Biochemist: The target is an autoinducer binding domain-containing protein from Pseudomonas, and the binder is a 94-residue minibinder. Here are the two chains.
Target sequence: MKCRTIEHWQRLSDLPAMLDALPDITNELGFRFHDFSFCSPGHHVESGNLPAGAPALIHAALELSAPHQQGSELPLFWTPEIFAATPDMWARAQAMGLTHGWVQPLHDGTARSSLALLRPDASVSAAELYEKAAIVIWVGKQLHRAAAQAGHGGSSV
Starting binder: MSLEEYVESVIEFVAERAREVLRAVESELSSPAAREFAREIISQVFDELARAFRRLLRFLRDSNLSEETKRELLENFREFVARVFARLLEYLLR

Folding the sequences together gives this model.
């Protein structure tokens, strides 16, 4: 794994600049698509390169996972089992090229975020997950901190 | 603590978490076949995490990342390991 963009990215401090470089980080991590989602009271961010309608599938996947509704920060593997009760949602994901990957959640008090990394062609093995987890978690944390800071700095309350 | 000392503490943390899960499995499962299956899975998870950690260390050594970023990545790996073994234990004792 080569992730030279992360060396530049660590020096960035504002969310728009970080989001502008996120596609390069995504590709260097071996994924085609990304989605970052942040939600806190009165403030939300959604940013990615997914096809239209696809972020709703990411959010549905997290809502269908009881552990993740209860705050688990383990990866949610992007597999058909997520949508076993709603197979037409999985068929839609596949039609968009969203066949493999994972969703990395983060919970921080009343704020929550997720970083989805997806690709059409190669499954994610346990070996790949363990190898990349520290970096993916770190990227998600930096985006979360920047998004929270932008909402706090922009809030009148 | 130096970065090198922290690296050693993460290595020990991974090993201790694996031993902790193994002790719980040996204590809670009554079937010899179930214990043997659990030992094999714990060993496989440990081996994969150890390999992943070595790759992370190589990445850190070859990078121009700041010492602070390197510490954050190591801490994230440590936290991830804790979650993996906690979930593994829940799975094995179900």
């Amino acid at each position: 794994m080569k992730c030279r963009t992360i060396e530049h990215w660590q020096r960035l401090s504002d969310l728009p600049a970080m989001l502008d470089a996120l596609p390069d980080i995504t590709n260097e991590l071996g994924f085609r698509f990304h989605d970052f989602s942040f939600c806190s009271p009165g403030h939300h961010v959604e940013s990615g390169n997914l096809p239209a309608g696809a972020p709703a599938l990411i959010h549905a996947a997290l809502e269908l996972s009881a552990p993740h509704q209860q705050g688990s920060e383990l990866p949610l593997f992007w597999t058909p089992e997520i949508f076993a009760a709603t197979p037409d949602m999985w068929a839609r994901a596949q039609a968009m090229g969203l066949t493999h990957g994972w969703v990395q959640p983060l919970h921080d008090g009343t704020a929550r975020s997720s970083l989805a990394l997806l690709r059409p062609d190669a499954s994610v093995s346990a070996a790949e997950l363990y190898e990349k987890a520290a970096i993916v978690i770190w990227v998600g944390k930096q985006l979360h901190r920047a998004a929270a800071q932008a909402g706090h700095g922009g809030s009148s309350v | 603590m130096s970065l090198e000392e922290y690296v050693e503490s993460v290595i020990e943390f991974v090993a201790e978490r694996a031993r902790e899960v193994l002790r719980a499995v040996e204590s809670e499962l009554s079937s010899p076949a179930a214990r043997e299956f659990a030992r094999e899975i714990i060993s496989q998870v440990f081996d994969e995490l150890a390999r992943a950690f070595r790759r992370l260390l190589r990445f850190l050594r070859d990078s121009n990342l700041s010492e602070e970023t390197k510490r954050e990545l190591l801490e994230n790996f440590r936290e991830f390991v804790a979650r993996v073994f906690a979930r593994l234990l829940e799975y094995l004792l179900r």
How does the starting design sit?

Structural biologist: Its second and third helices, and the loop between them, lie against the target's first residues, a stretch around Leu74 and a helix running from about Tyr130 to Arg145. On binder helix 2, Leu49 and Ala52 pack on the target's Tyr130, and Arg55 pairs with its Glu131. Leu65 in the loop covers the target's Ile6, Glu7 and Gln10. On binder helix 3, Leu73 and Phe80 fill nonpolar ground while Glu72 and Glu79 form salt bridges. All of this, outcomes included, is a structure prediction model's opinion of the interface; nothing here is measured at the bench.

Biochemist: Trial 1 is p.Leu49Lys+p.Leu65Arg, on helix 2 and in the loop. Any binding benefit?

Structural biologist: None; it's a predicted liability, and a large one. Leu49 packs on the target's Tyr130 and Leu65 on Ile6, Glu7 and Gln10, but the model can't place the variant reliably, so there are no new contacts to read. Charged side chains probably make poor stand-ins for two oily ones. The starting design remains the running best.

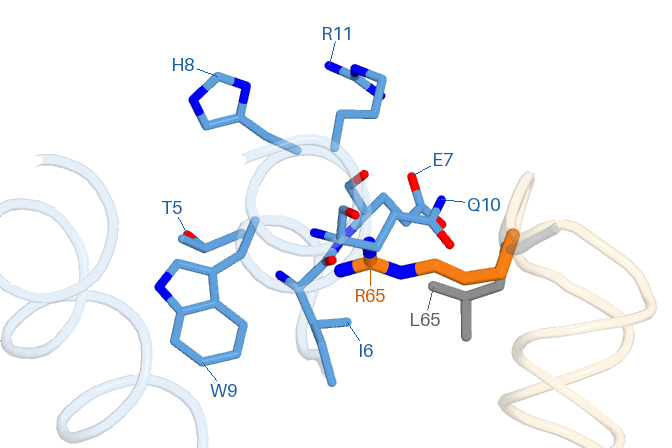
Close-up of p.Leu65Arg laid onto the earlier design's pose, with the old side chain gray, the new one orange and target residues, including Ile6, Glu7 and Gln10, blue. Throughout, dashed lines are the polar contacts of just the one model drawn; the text goes by what most predictions agree on, which may be fewer bonds.

Biochemist: Trial 2 is p.Leu65Asp+p.Phe80Tyr. Does that strengthen how the binder holds onto the target?

Structural biologist: No, predicted binding gets much weaker, and again no placement is reliable. Phe80, on helix 3, starts out against the target's Pro75, Leu129, Tyr130, Ala133 and Ile137. At the loop position, Asp65 would bring a negative charge near the target's Glu7, which may repel it. The running best is unchanged.

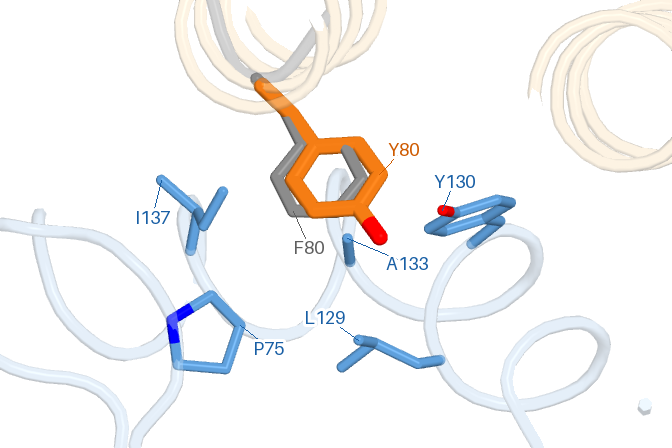
Close-up of p.Phe80Tyr laid onto the earlier design's pose, with the target's Pro75, Leu129, Tyr130, Ala133 and Ile137.

Biochemist: Trial 3 is p.Leu73Gly+p.Arg87Ile, both on helix 3. Any binding penalty?

Structural biologist: Yes, a large predicted penalty, with no dependable pose. Leu73 packs on the target's Ile135 and Trp138, and Arg87 lies on Leu74. Glycine has no side chain to cover Ile135 and Trp138, which probably hurts, though the trial can't separate the two substitutions. The running best stays.

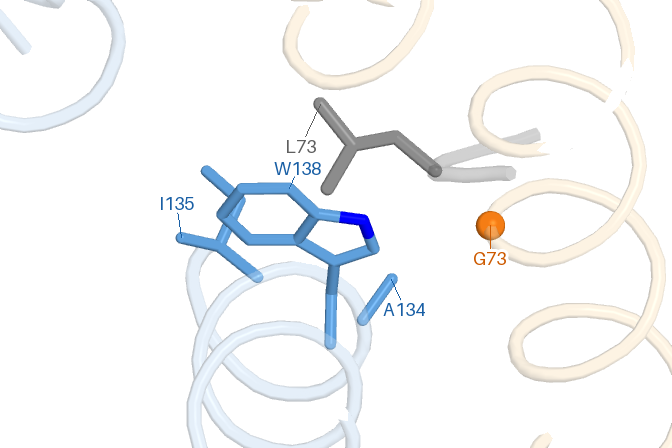
Close-up of p.Leu73Gly, with the target's Ala134, Ile135 and Trp138.

Biochemist: Trial 4 is p.Leu49Phe+p.Phe77Tyr+p.Phe80Tyr. How would you describe the impact on binding?

Structural biologist: Strongly negative, most likely, by the model's ranking. Yet Phe49 still packs on the target's Tyr130, and Tyr80 keeps its old neighbors and adds Leu74. Only Tyr77 slackens, from packing on Ala134 to grazing it and Tyr130. Those contacts don't account for so large a drop. The design isn't carried forward.

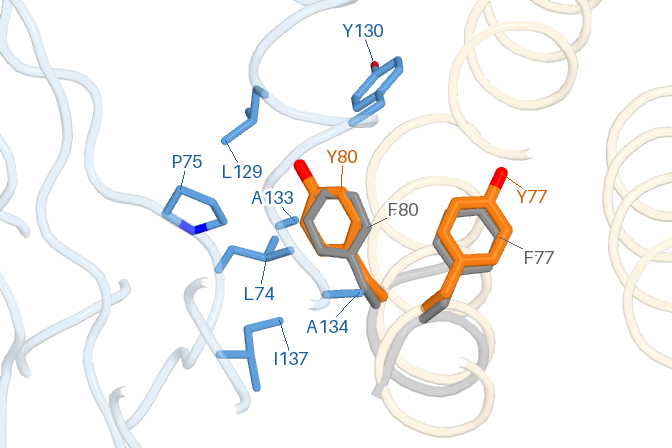
Close-up of p.Phe77Tyr and p.Phe80Tyr, with target residues including Leu74, Tyr130, Ala134 and Ile137.

Biochemist: Trial 5 is p.Arg55Lys+p.Arg83Gln+p.Val84Met. Is it likely to strengthen binding?

Structural biologist: Yes, likely, according to the prediction, and it becomes the running best. Lys55 keeps both the packing and the salt bridge with the target's Glu131. On helix 3, Gln83 gives up a salt bridge with Glu73 but stays on Leu74, while Met84 covers Leu74 as well as Val84's old partner, Tyr130. Methionine's longer nonpolar side chain may help, but the three substitutions arrive together. Asn76 also gains a hydrogen bond to the backbone of the target's Ala134.

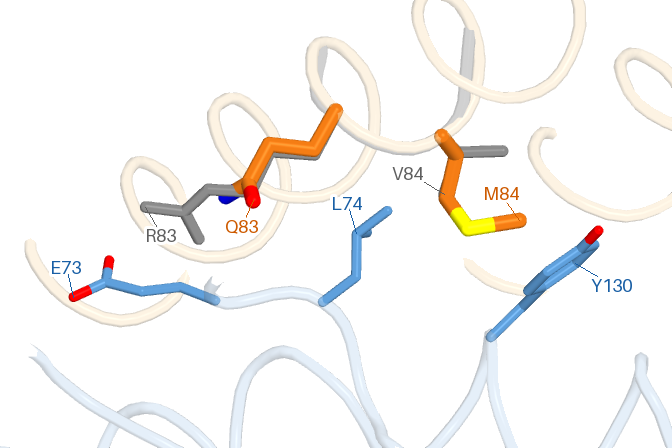
Close-up of p.Arg83Gln and p.Val84Met, with the target's Glu73, Leu74 and Tyr130.

Biochemist: Trial 6 is p.Val45Ile+p.Leu65Tyr, made on that new running best. Is the variant worth pursuing for binding?

Structural biologist: No, it is predicted to bind far worse, without a trustworthy pose. Val45, on helix 2, only grazes the target's Tyr130, whereas Leu65 sits squarely on Ile6, Glu7 and Gln10. The bulkier, more polar tyrosine may not suit that spot. The running best holds.

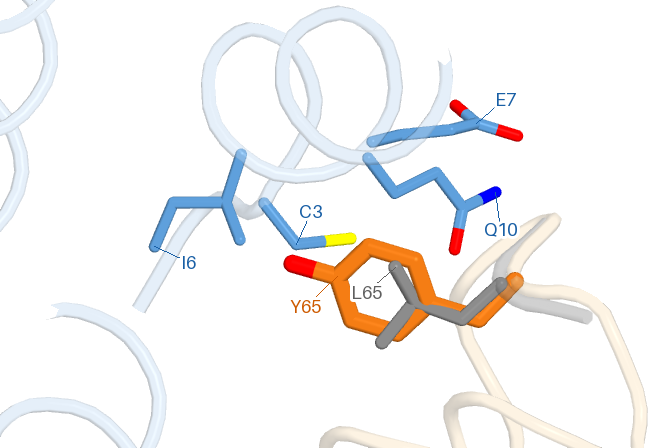
Close-up of p.Leu65Tyr, with the target's Cys3, Ile6, Glu7 and Gln10.

Biochemist: Trial 7 is p.Phe59Met+p.Glu79Tyr. Any binding benefit?

Structural biologist: No benefit, no harm, as predicted. Met59, near the end of helix 2, stays on the target's Cys3 and Ile135 but leaves Met1. Tyr79, on helix 3, trades the salt bridge with Lys141 for a hydrogen bond and packing with Glu73. The exchanges may roughly cancel. The running best keeps Phe59 and Glu79.

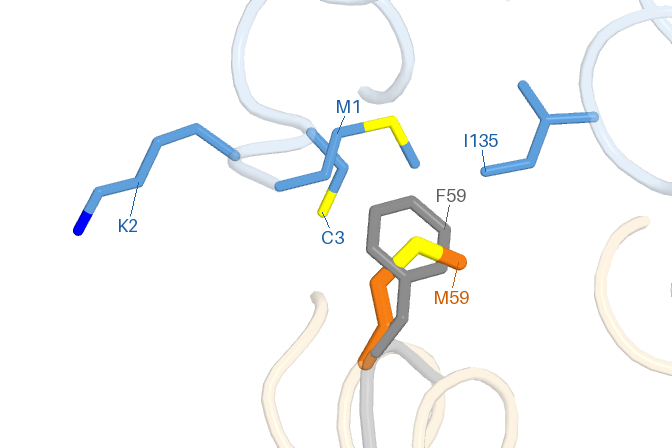
Close-up of p.Phe59Met, with the target's Met1, Lys2, Cys3 and Ile135.

Biochemist: Trial 8 is p.Leu49Gln+p.Asn76Asp. Does it strengthen the hold on the target?

Structural biologist: No, predicted binding gets far weaker, and the pose is unreliable. Asn76 had packed on the target's Ala134 and Ile137 and hydrogen-bonded to Lys141 and the Ala134 backbone. A negative Asp76 near positive Lys141 isn't an obvious problem; polar Gln49 against Tyr130's ring is perhaps the likelier one. The running best stands.

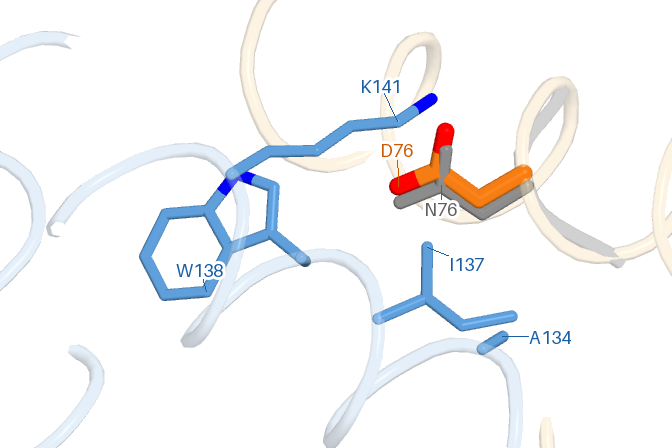
Close-up of p.Asn76Asp laid onto the earlier design's pose, with the target's Ala134, Ile137, Trp138 and Lys141.

Biochemist: Trial 9 is p.Val45Ala+p.Asn76Ala. Any binding penalty?

Structural biologist: None, and no bonus either, in the prediction. Ala45 loses its faint touch on the target's Tyr130. Ala76 gives up both hydrogen bonds but still packs on Ala134 and Ile137. Glu72 stops packing on Trp138, while binder residues Leu56 and Phe77 now pack on Ala134. That extra nonpolar contact may compensate. The running best is retained.

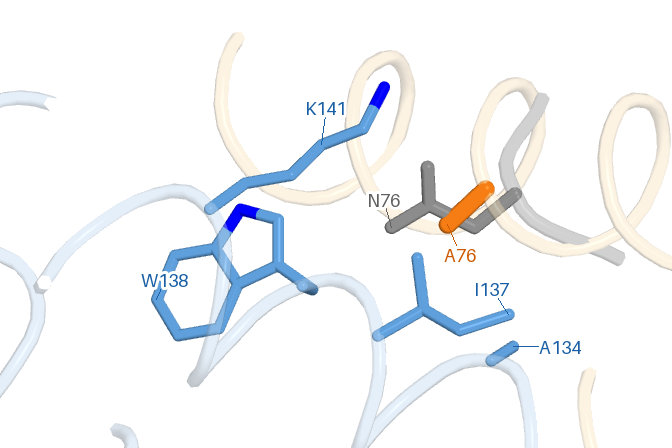
Close-up of p.Asn76Ala, with the target's Ala134, Ile137, Trp138 and Lys141.

Biochemist: Trial 10 is p.Glu48Arg+p.Leu49Met+p.Leu56Tyr, all on helix 2. What is the impact on binding?

Structural biologist: Negative, most likely, and by a wide predicted margin. Arg48 and Met49 both still pack on the target's Tyr130, and Tyr56 gains Ala134 and Ile135. Glu72's packing on Trp138 and Asn76's bond to the Ala134 backbone disappear, but trial 9 loses both and holds level. So the contacts leave this drop unexplained. The running best remains.

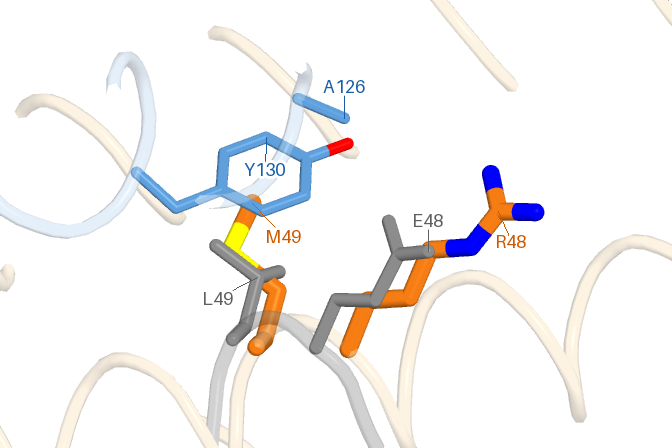
Close-up of p.Glu48Arg and p.Leu49Met, with the target's Ala126 and Tyr130.

Biochemist: Trial 11 is p.Ala52Lys+p.Glu72Gln. Is it likely to strengthen binding?

Structural biologist: No, it probably weakens it severely, the model says, and it leaves no pose to rely on. Ala52 packs on the target's Tyr130 from helix 2. Glu72, on helix 3, packs on and hydrogen-bonds to Trp138 and forms a salt bridge with Arg145. Uncharged glutamine can't make that salt bridge, a plausible part of the loss. The running best is kept.

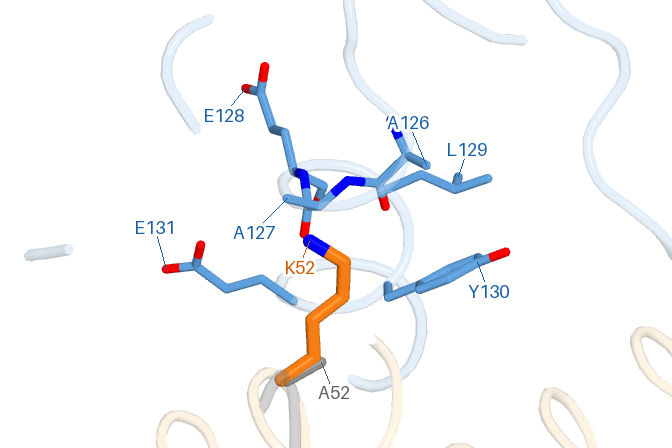
Close-up of p.Ala52Lys laid onto the earlier design's pose, with target residues including Ala127, Tyr130 and Glu131.

Biochemist: Trial 12 is p.Leu49Phe+p.Met84Gly. Is this variant worth pursuing for binding?

Structural biologist: No, it is predicted to bind far worse. Phe49 still packs on the target's Tyr130, but Gly84 loses Tyr130 and merely grazes Leu74. With no side chain, glycine probably leaves that surface uncovered. Asn76 also drops its bond to the Ala134 backbone. The running best keeps Met84.

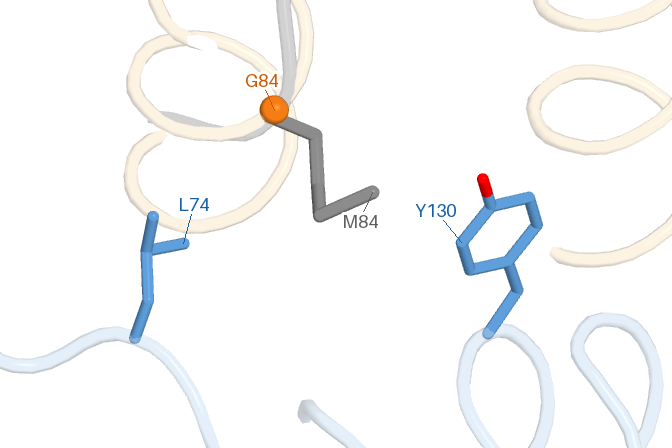
Close-up of p.Met84Gly, with the target's Leu74 and Tyr130.

Biochemist: Trial 13 is p.Leu65Val+p.Glu72Phe+p.Glu79Pro. Any binding benefit?

Structural biologist: None; it's a heavy predicted liability, again with no settled pose. The old residues cover the target's Ile6 region, engage Trp138 and Arg145, and pair with Lys141, respectively. Proline tends to disrupt helices, so Pro79 may disturb helix 3, but the others could matter as much. The running best is untouched.

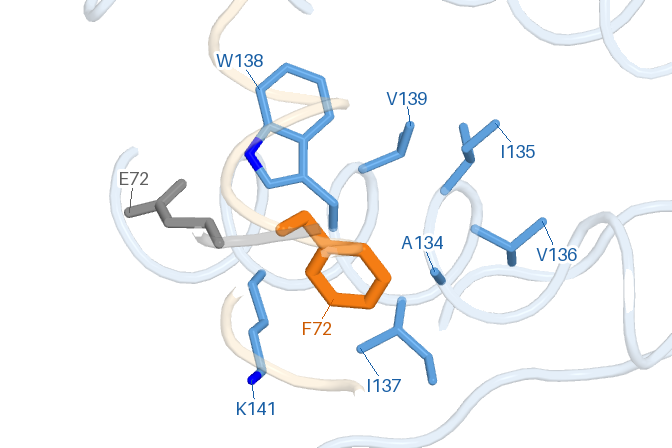
Close-up of p.Glu72Phe laid onto the earlier design's pose, with target residues including Ile135, Trp138 and Lys141.

Biochemist: Trial 14 is p.Val45Ile+p.Ser63His. Does it strengthen how the binder holds on?

Structural biologist: Yes, it strengthens predicted binding and becomes the running best. Ile45 still only grazes the target's Tyr130. In the loop, Ser63 had brushed Cys3 and Glu7; His63 packs on Lys2, Cys3, Arg4 and Glu7 and hydrogen-bonds to the Cys3 backbone. The larger, polar ring probably offers more to hold with. Nearby, Phe59 reaches Ile6, and the binder's backbone gains hydrogen bonds from Asp62 to Arg4 and from Asn64 to Gln10.

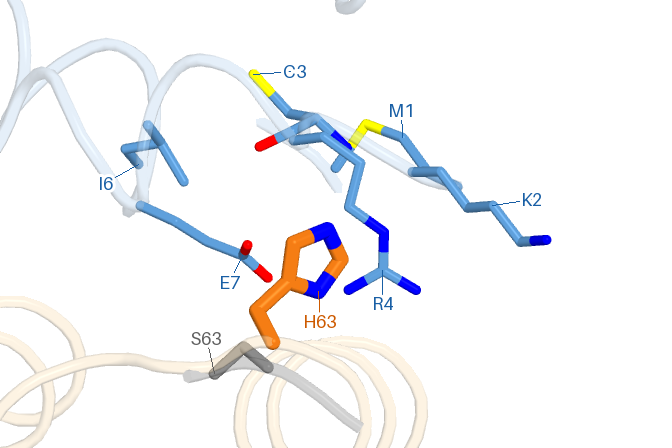
Close-up of p.Ser63His, with target residues including Lys2, Cys3, Arg4 and Glu7.

Biochemist: Trial 15 is p.Ala52Leu+p.Leu56Ile+p.Phe77Val, on the updated running best. Any binding penalty?

Structural biologist: Yes, a large one is predicted. Leu52 still packs on the target's Tyr130, but Leu49 no longer does; the bulkier side chain may crowd it out. Ile56 only brushes Ala134 and Glu131, Val77 only brushes Ala134, and Phe59 loses Ile6. The running best stays put.

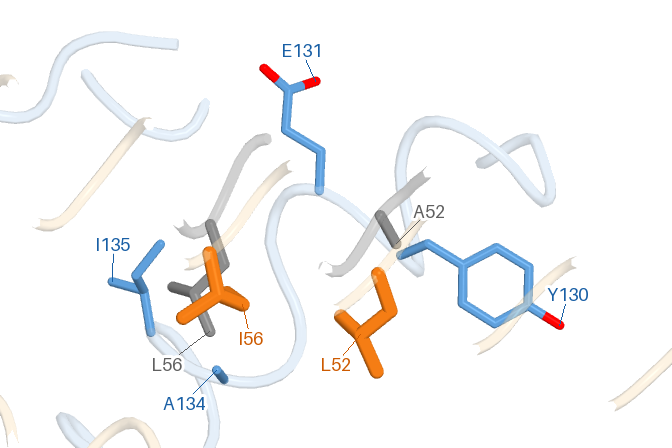
Close-up of p.Ala52Leu and p.Leu56Ile, with the target's Tyr130, Glu131, Ala134 and Ile135.

Biochemist: Trial 16 is p.His63Tyr+p.Leu65Met+p.Gln83Lys. How would you describe its impact?

Structural biologist: Strongly negative, most likely, on the model's reckoning. Tyr63 keeps the Cys3 backbone bond but loses the target's Arg4. Met65 stays on Ile6 and swaps Glu7 for Gln10. Lys83 even gains a salt bridge with Glu73. But Asp62's backbone bond to Arg4 and Ser66's side-chain bond to Gln10 vanish, so a looser loop may be the cause. The running best is not replaced.

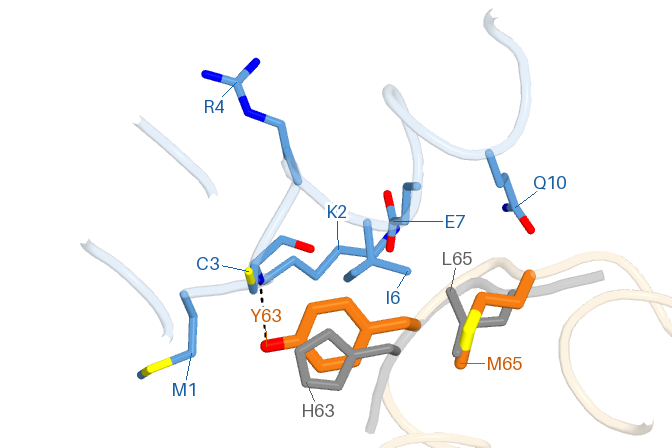
Close-up of p.His63Tyr and p.Leu65Met, with target residues including Cys3, Arg4, Ile6, Glu7 and Gln10.

Biochemist: So which design finishes on top?

Structural biologist: The one from trial 14, predicted to bind better than the start. It carries p.Val45Ile+p.Arg55Lys+p.Ser63His+p.Arg83Gln+p.Val84Met.
Final binder: MSLEEYVESVIEFVAERAREVLRAVESELSSPAAREFAREIISQIFDELARAFRKLLRFLRDHNLSEETKRELLENFREFVAQMFARLLEYLLR

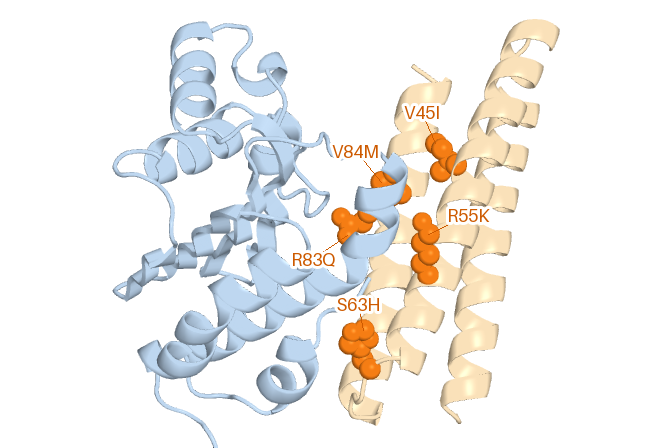
The whole final complex, target pale blue and binder pale orange, with the side chains that differ from the start as orange spheres.

Biochemist: What does this target want from a binder?

Structural biologist: The predictions favor a nonpolar core flanked by matched charges. Leucine looks best at binder positions 49 and 65: every replacement tried there, even other nonpolar ones, lands in a much weaker design, though always with company. Leu73 and Phe80 also seem worth keeping against the target's Ile135, Trp138 and Ile137, and small Ala52 beside Tyr130.

Biochemist: And the rest?

Structural biologist: Position 84 favors a long nonpolar side chain such as methionine over glycine. A positive residue at 55 suits the target's Glu131, and Glu72 suits Trp138 and Arg145. In the loop, His63 is the favored grip on the target's first residues. Positions 45, 59, 76 and 79 look more forgiving, since some changes there cost nothing overall. What to avoid is charge in place of the core leucines, glycine where a side chain covers the target, and probably proline within helix 3. Because no substitution is tried alone, each lesson is a lead to test, not a settled rule.